Designing a minibinder for a viral phosphoheptose isomerase

How can a small protein grip a surface that mixes greasy side chains, charged lysines and exposed backbone? It must bury the nonpolar groups without stranding the polar ones. That is the problem posed by this site on phosphoheptose isomerase from Organic Lake phycodnavirus 2. Every structure and every verdict on binding here comes from computation, not measurement.

Target sequence: MIYYIDIDGTICYTKGSDYDNSKPDLKKIKQVNELYDKGHEIHYWTSRGGMSGKDWYLFTIAQLNEWGCKFTSIKLGKPVYDKWVDDKAINEKDFFNG

Starting binder, 93 residues: SMIYFYRVSIEQKEPDKSLANENLLFAYYVIKRIKEYVRRMSVEITQTSISIEIETTYSKEEVEEIFEEIISNGKMADKVVFKVEYLKERPLQ

In silico complex, binder last:
Amino acid sequence: MIYYIDIDGTICYTKGSDYDNSKPDLKKIKQVNELYDKGHEIHYWTSRGGMSGKDWYLFTIAQLNEWGCKFTSIKLGKPVYDKWVDDKAINEKDFFNG
Amino acid sequence: SMIYFYRVSIEQKEPDKSLANENLLFAYYVIKRIKEYVRRMSVEITQTSISIEIETTYSKEEVEEIFEEIISNGKMADKVVFKVEYLKERPLQ
Repeated sequence: MIYYIDIDGTICYTKGSDYDNSKPDLKKIKQVNELYDKGHEIHYWTSRGGMSGKDWYLFTIAQLNEWGCKFTSIKLGKPVYDKWVDDKAINEKDFFNG
Repeated sequence: SMIYFYRVSIEQKEPDKSLANENLLFAYYVIKRIKEYVRRMSVEITQTSISIEIETTYSKEEVEEIFEEIISNGKMADKVVFKVEYLKERPLQ
């Protein structure tokens, strides 16, 4: 399958825009890495820095590398939004808890 | 004065997915050095490529010179090629 996966509130806990203090959820990261190892496409896509366009890009790359995230791609510059409406969207808790 | 929009594609000469982490760190290196030359950017990093869409006041030839200098000094210099594609322009206002 092809998965597009958010970062904050999905594979880590981030309070507001406090990206410096994001706490990785290593169990969720391991689950995503297992999907990658099975041949699924994993595309991380984040709104970090969306207002400025680039302020958090370097930090985000460093975090994903440190957390050991496996990926098909990493996309930076996702639009900032409150609600995402789509027929193929799944909530993170349903995705990970099954 | 004009604002130009380009797509800069950096690709491995011989694609090797096992270099995904090296490609990610090379993207870090490139972004760190290009950010002072661009007003905005969006980036896609795969296991074998880096695609950067930029908004800048620099001409295509100037962007080519900037990226040549940055890439030639990086750890993957001998493993990648790049190209700069003009997308559009608008007046600076």

Initially, the binder's first helix lies against a target helix bearing L58 and I61, while a binder loop and strand run along target I74 to L76. Each round alters the best design so far. Residues below are the binder's unless marked as the target's.

1. Is Q47E bad news for predicted binding? Result: No, it is very good news, and this becomes the best design so far. Loop residue Q47 hydrogen-bonds to target Y36. Glutamate keeps that bond and also settles against target T72, pairing backbones with it. A carboxylate accepts hydrogen bonds well from tyrosine, so it may anchor the loop better. The gain comes despite losing V43's backbone bond to target L76 and E44's salt bridge to target K75.

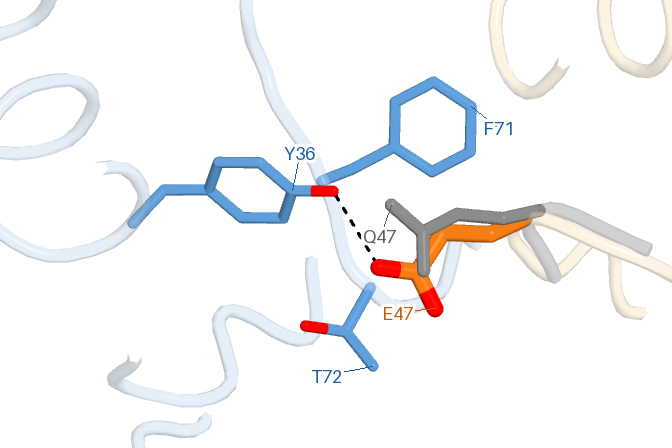
Q47E beside target Y36, F71 and T72, with the old side chain gray, the new one orange and target residues blue. Dashes in these pictures mark polar contacts in a single prediction; the discussion ignores those that don't recur across predictions.

2. Do Y28F, R40L and M41P strengthen or weaken the modelled complex? Result: Neither, so they are not kept. On the helix, F28 covers target L58 and I61 as tyrosine does, suggesting the hydroxyl is dispensable. In the loop, L40 gains packing and a backbone hydrogen bond with target Y57, while P41 keeps its backbone bond there but loses methionine's packing on target K54 and Y57. V43 regains its hold on target L76. Gains and losses may cancel.

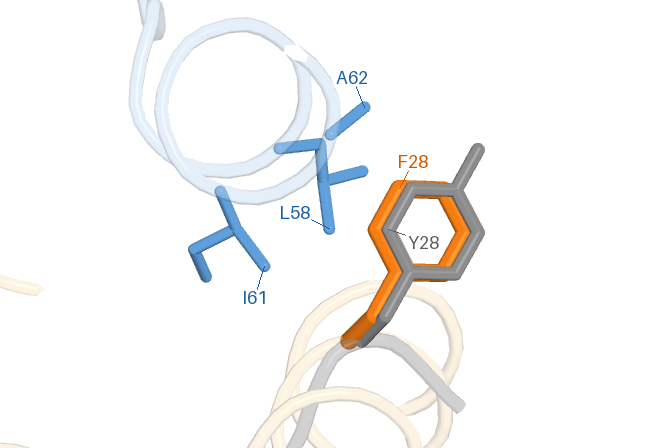
Y28F with target L58, I61 and A62.

3. Would a variant with I31M, K32R and K35H outcompete the best design so far? Result: No, it is predicted to lose badly. Along the helix, residue 31 shifts from target L58 to target Y57 and I61, residue 32 stays on target L58, and H35 turns a glancing contact with target K54 into packing and a backbone hydrogen bond. These contacts do not explain the drop.

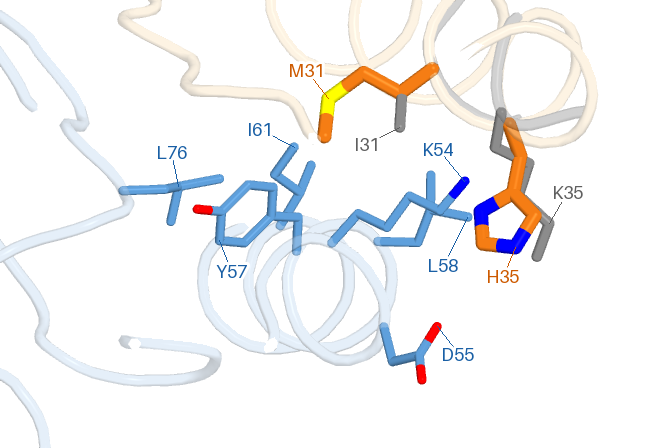
I31M and K35H near target K54, Y57, L58 and I61.

4. Any predicted binding penalty from L25F, I31V and E47M? Result: Yes, a large one, and no reliable bound structure emerges. Beforehand, L25 grazes target N65, I31 rests on target L58, and E47 bonds to target Y36. Methionine is a poor substitute for a hydrogen-bonding carboxylate, but either helix replacement could share the blame.

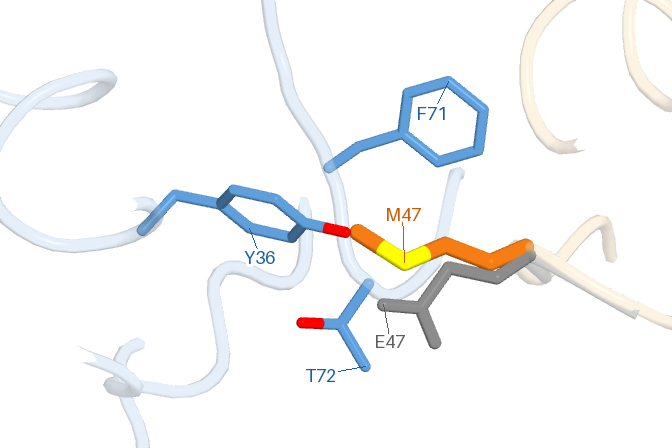
E47M, overlaid on the earlier design's pose, with target Y36, F71 and T72.

5. How does M41E alter the way the binder recognises the target? Result: Predicted recognition worsens sharply, leaving the binder's placement uncertain. M41 lies against target K54 and Y57, its backbone bonded to the latter. In this version of the loop, a charged side chain may be unable to replace that nonpolar packing, even beside a lysine.

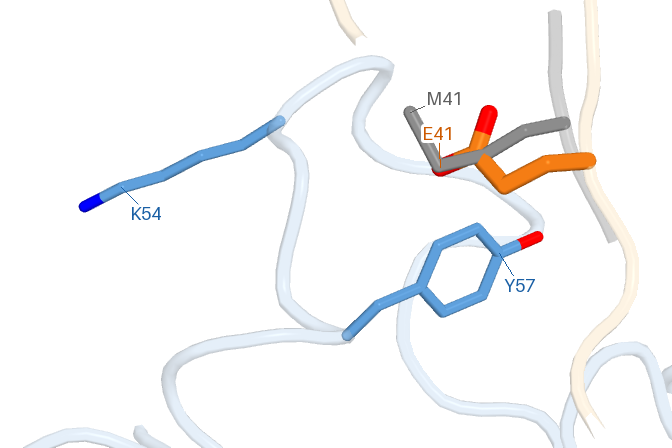
M41E with target K54 and Y57.

6. Is E44Q bad news for predicted binding? Result: Yes, very bad, with no dependable model of the complex. On the strand, E44 lies against target K75. Glutamine keeps the shape but removes the charge, so lost attraction is a plausible cause, although the best design so far shows no steady salt bridge there.

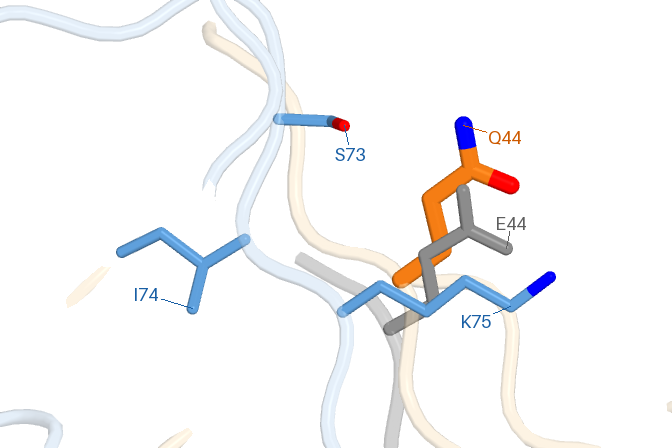
E44Q with target S73, I74 and K75.

7. Do V38L, R39Y and I45L strengthen or weaken the modelled complex? Result: They weaken it greatly, and its geometry becomes unclear. In the loop, V38's backbone bonds to target K54, which R39 only brushes. I45 meets target I61 and pairs backbones with target I74. Leucine suits strands less well than isoleucine and might disturb that pairing, but its effect is not isolated.

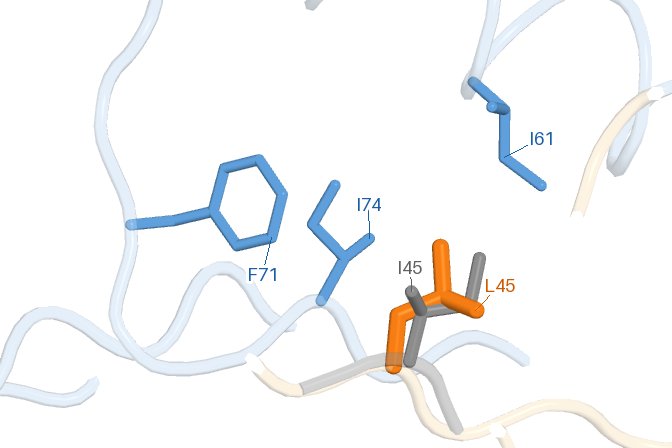
I45L with target I61, F71 and I74.

8. Would a variant with L25V, R40E and E44S outcompete the best design so far? Result: No, it is expected to fall far behind, with no trustworthy pose. L25 hardly reaches the target and R40 has no stable contact. Serine removes both charge and reach beside target K75, which fits round 6, though the other replacements may contribute.

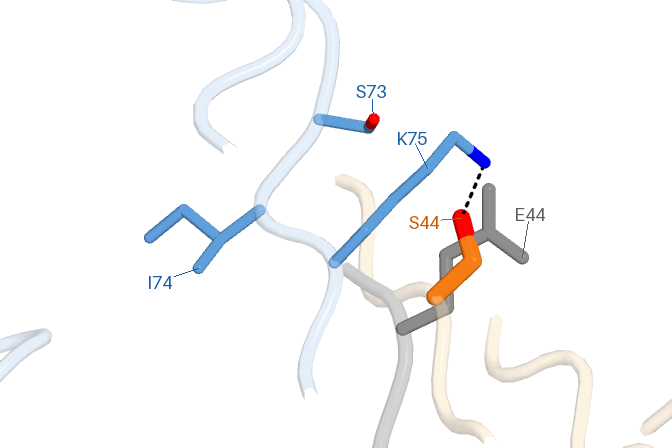
E44S with target S73, I74 and K75.

9. Any predicted binding penalty from Y28S? Result: Yes, a heavy one. The tyrosine ring covers target L58 and I61, whereas serine scarcely reaches them. V43's backbone bond to target L76 returns without making up the loss. Together with round 2, this suggests that the ring's nonpolar bulk is what counts.

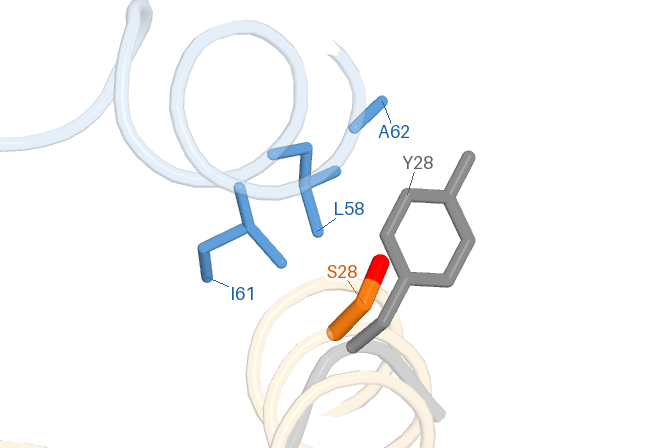
Y28S with target L58, I61 and A62.

10. How does L24Y alter the way the binder recognises the target? Result: Predicted recognition deteriorates severely, and the binder cannot be placed reliably. From the helix, L24 nestles among target I61, N65, F71 and I74. This mostly nonpolar hollow probably fits leucine closely and cannot accommodate a longer, rigid ring tipped with a hydroxyl.

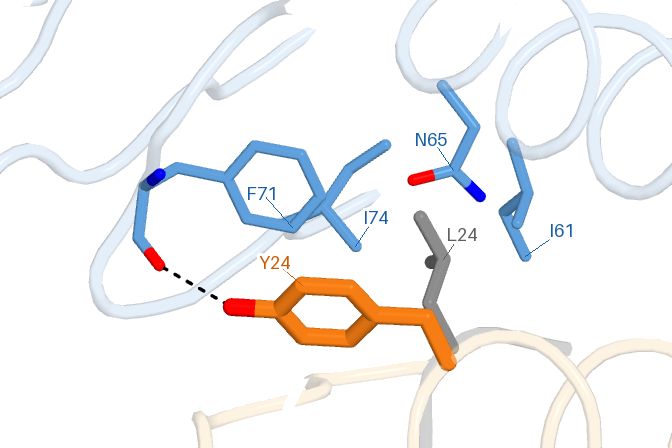
L24Y with target I61, N65, F71 and I74.

11. Are I31W, R39Q and S42L bad news for predicted binding? Result: Yes, very bad, and no clear binding mode remains. I31 sits against target L58, while loop residues R39 and S42 skim target K54 and Y57 respectively. Tryptophan may crowd the facing helices, although the loop replacements cannot be excluded.

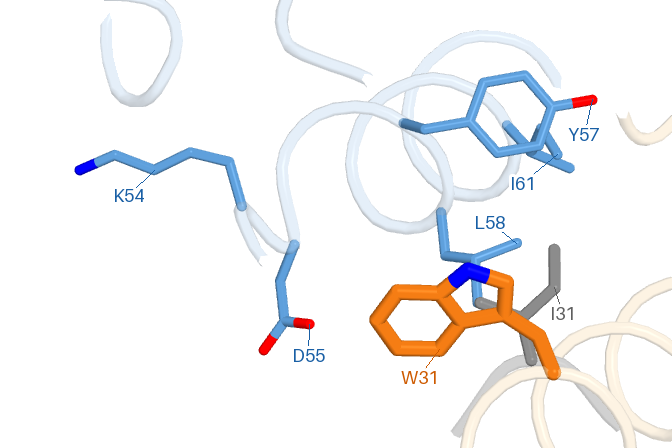
I31W near target K54, Y57, L58 and I61.

12. Do K32R, K35F and M41L strengthen or weaken the modelled complex? Result: They weaken it markedly, leaving the arrangement unresolved. K32 leans on target L58, K35 grazes target K54, D55 and L58, and M41 contacts target K54 and Y57. Phenylalanine may suit that partly charged patch poorly, but the cause remains open.

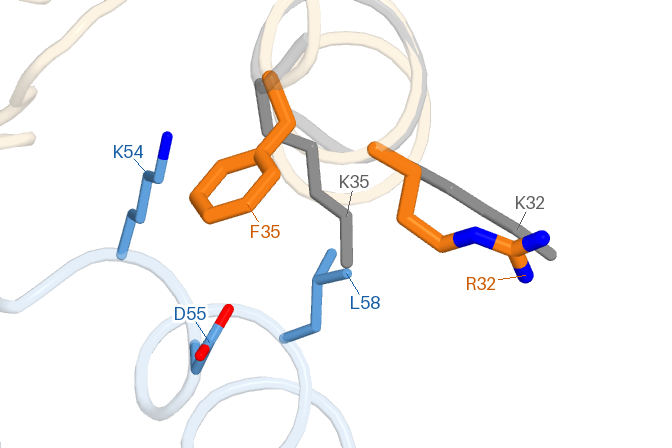
K35F and K32R, overlaid on the earlier design's pose, with target K54, D55 and L58.

13. Would a variant with K32Y, K35W and S42L outcompete the best design so far? Result: No, it is predicted to lose by a wide margin, without a credible pose. Bulky rings replace the flexible lysines near target L58 and D55, perhaps crowding the helix. S42L, beside target Y57, also features in round 11 and is another suspect.

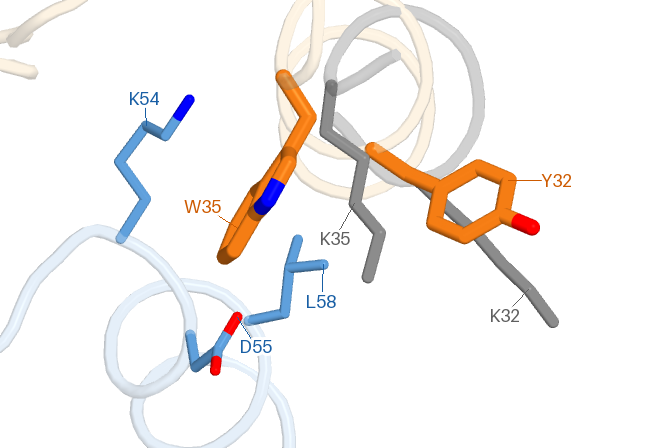
K35W and K32Y with target K54, D55 and L58.

14. Any predicted binding penalty from L25Y, K32E and E44Q? Result: Yes, a steep one, and the docking is uncertain. The helix gains a ring near target N65 and reverses a charge beside target L58. E44Q, facing target K75, is already damaging alone, so little can be inferred about its companions.

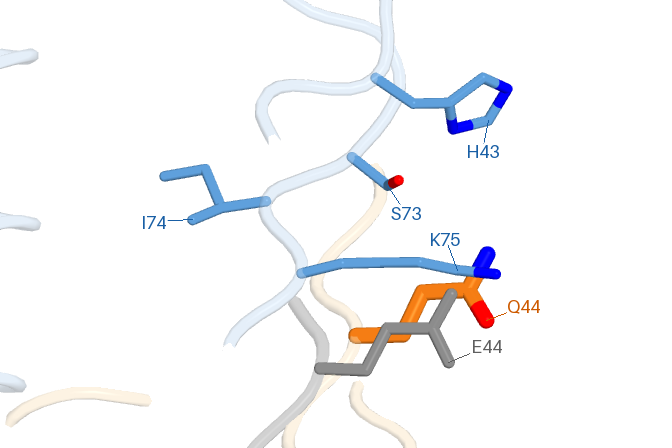
E44Q with target H43, S73, I74 and K75.

15. How do L24V, K35R and T46V alter the way the binder recognises the target? Result: Predicted recognition is much poorer, with no convincing bound structure. K35 and strand residue T46 touch the target only lightly, the latter at target F71 to S73. Valine may underfill the hollow that L24 occupies, though it is never tried alone.

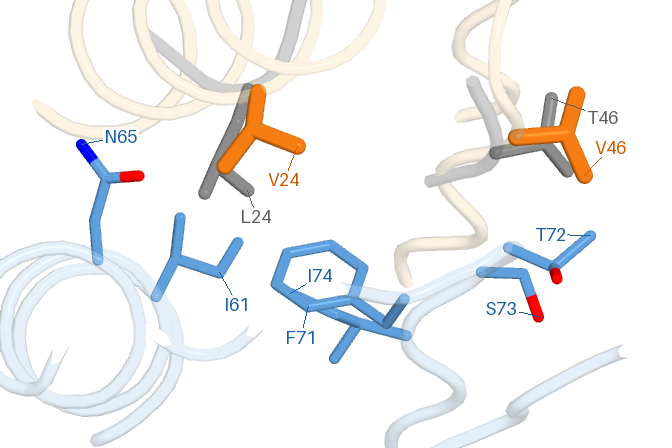
L24V and T46V near target I61, N65, F71, T72, S73 and I74.

16. Are I31L, R40K and M41E bad news for predicted binding? Result: No, they are good news, and all are kept. L31 moves from target L58 to target Y57, and K32 also leaves target L58. Unlike the unengaged arginine, K40 lies against target G49, G53 and Y57, while residue 41 trades target K54 and Y57 for target G77. V38 joins in on target Y57, and V43 again packs and pairs backbones with target L76. M41E is harmful alone, so its companions probably allow a rearrangement in which other residues cover the tyrosine.

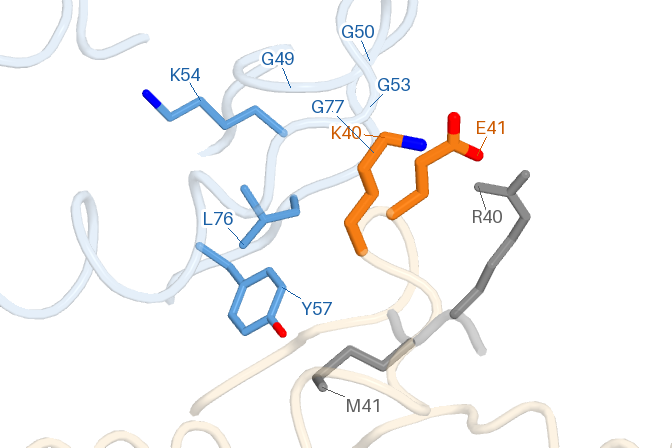
R40K and M41E, with the old binder overlaid on the new pose, near target G49, G53, K54, Y57 and G77.

The best design overall carries I31L, R40K, M41E and Q47E. It is predicted to bind far better than the start, through a confidently modelled interface that includes E44's salt bridge to target K75.

Final sequence: SMIYFYRVSIEQKEPDKSLANENLLFAYYVLKRIKEYVRKESVEITETSISIEIETTYSKEEVEEIFEEIISNGKMADKVVFKVEYLKERPLQ

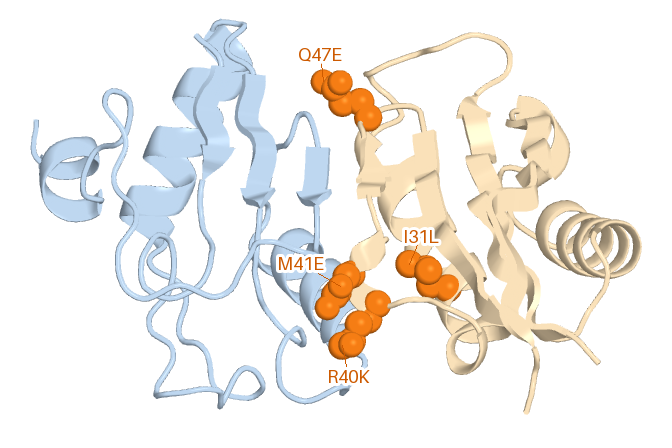
The final complex, with the target pale blue, the binder pale orange and side chains that differ from the start as orange spheres.

What does this target want? The predictions favor leucine at binder position 24, in the hollow by target F71, and an aromatic ring at 28, over target L58 and I61. They favor glutamates at 44 and 47, facing target K75 and Y36, with the backbones of V43, I45 and E47 paired to target L76, I74 and T72. Target Y57 is best covered by the nonpolar parts of L31, V38, K40 and V43, with L31, K40 and E41 supported only as a set.

The predictions argue against tyrosine at binder position 24, serine at 28, losing the charge at 44, and introducing E41 by itself. Large rings at 31, 32 and 35 also look risky, though that evidence comes only from combined replacements.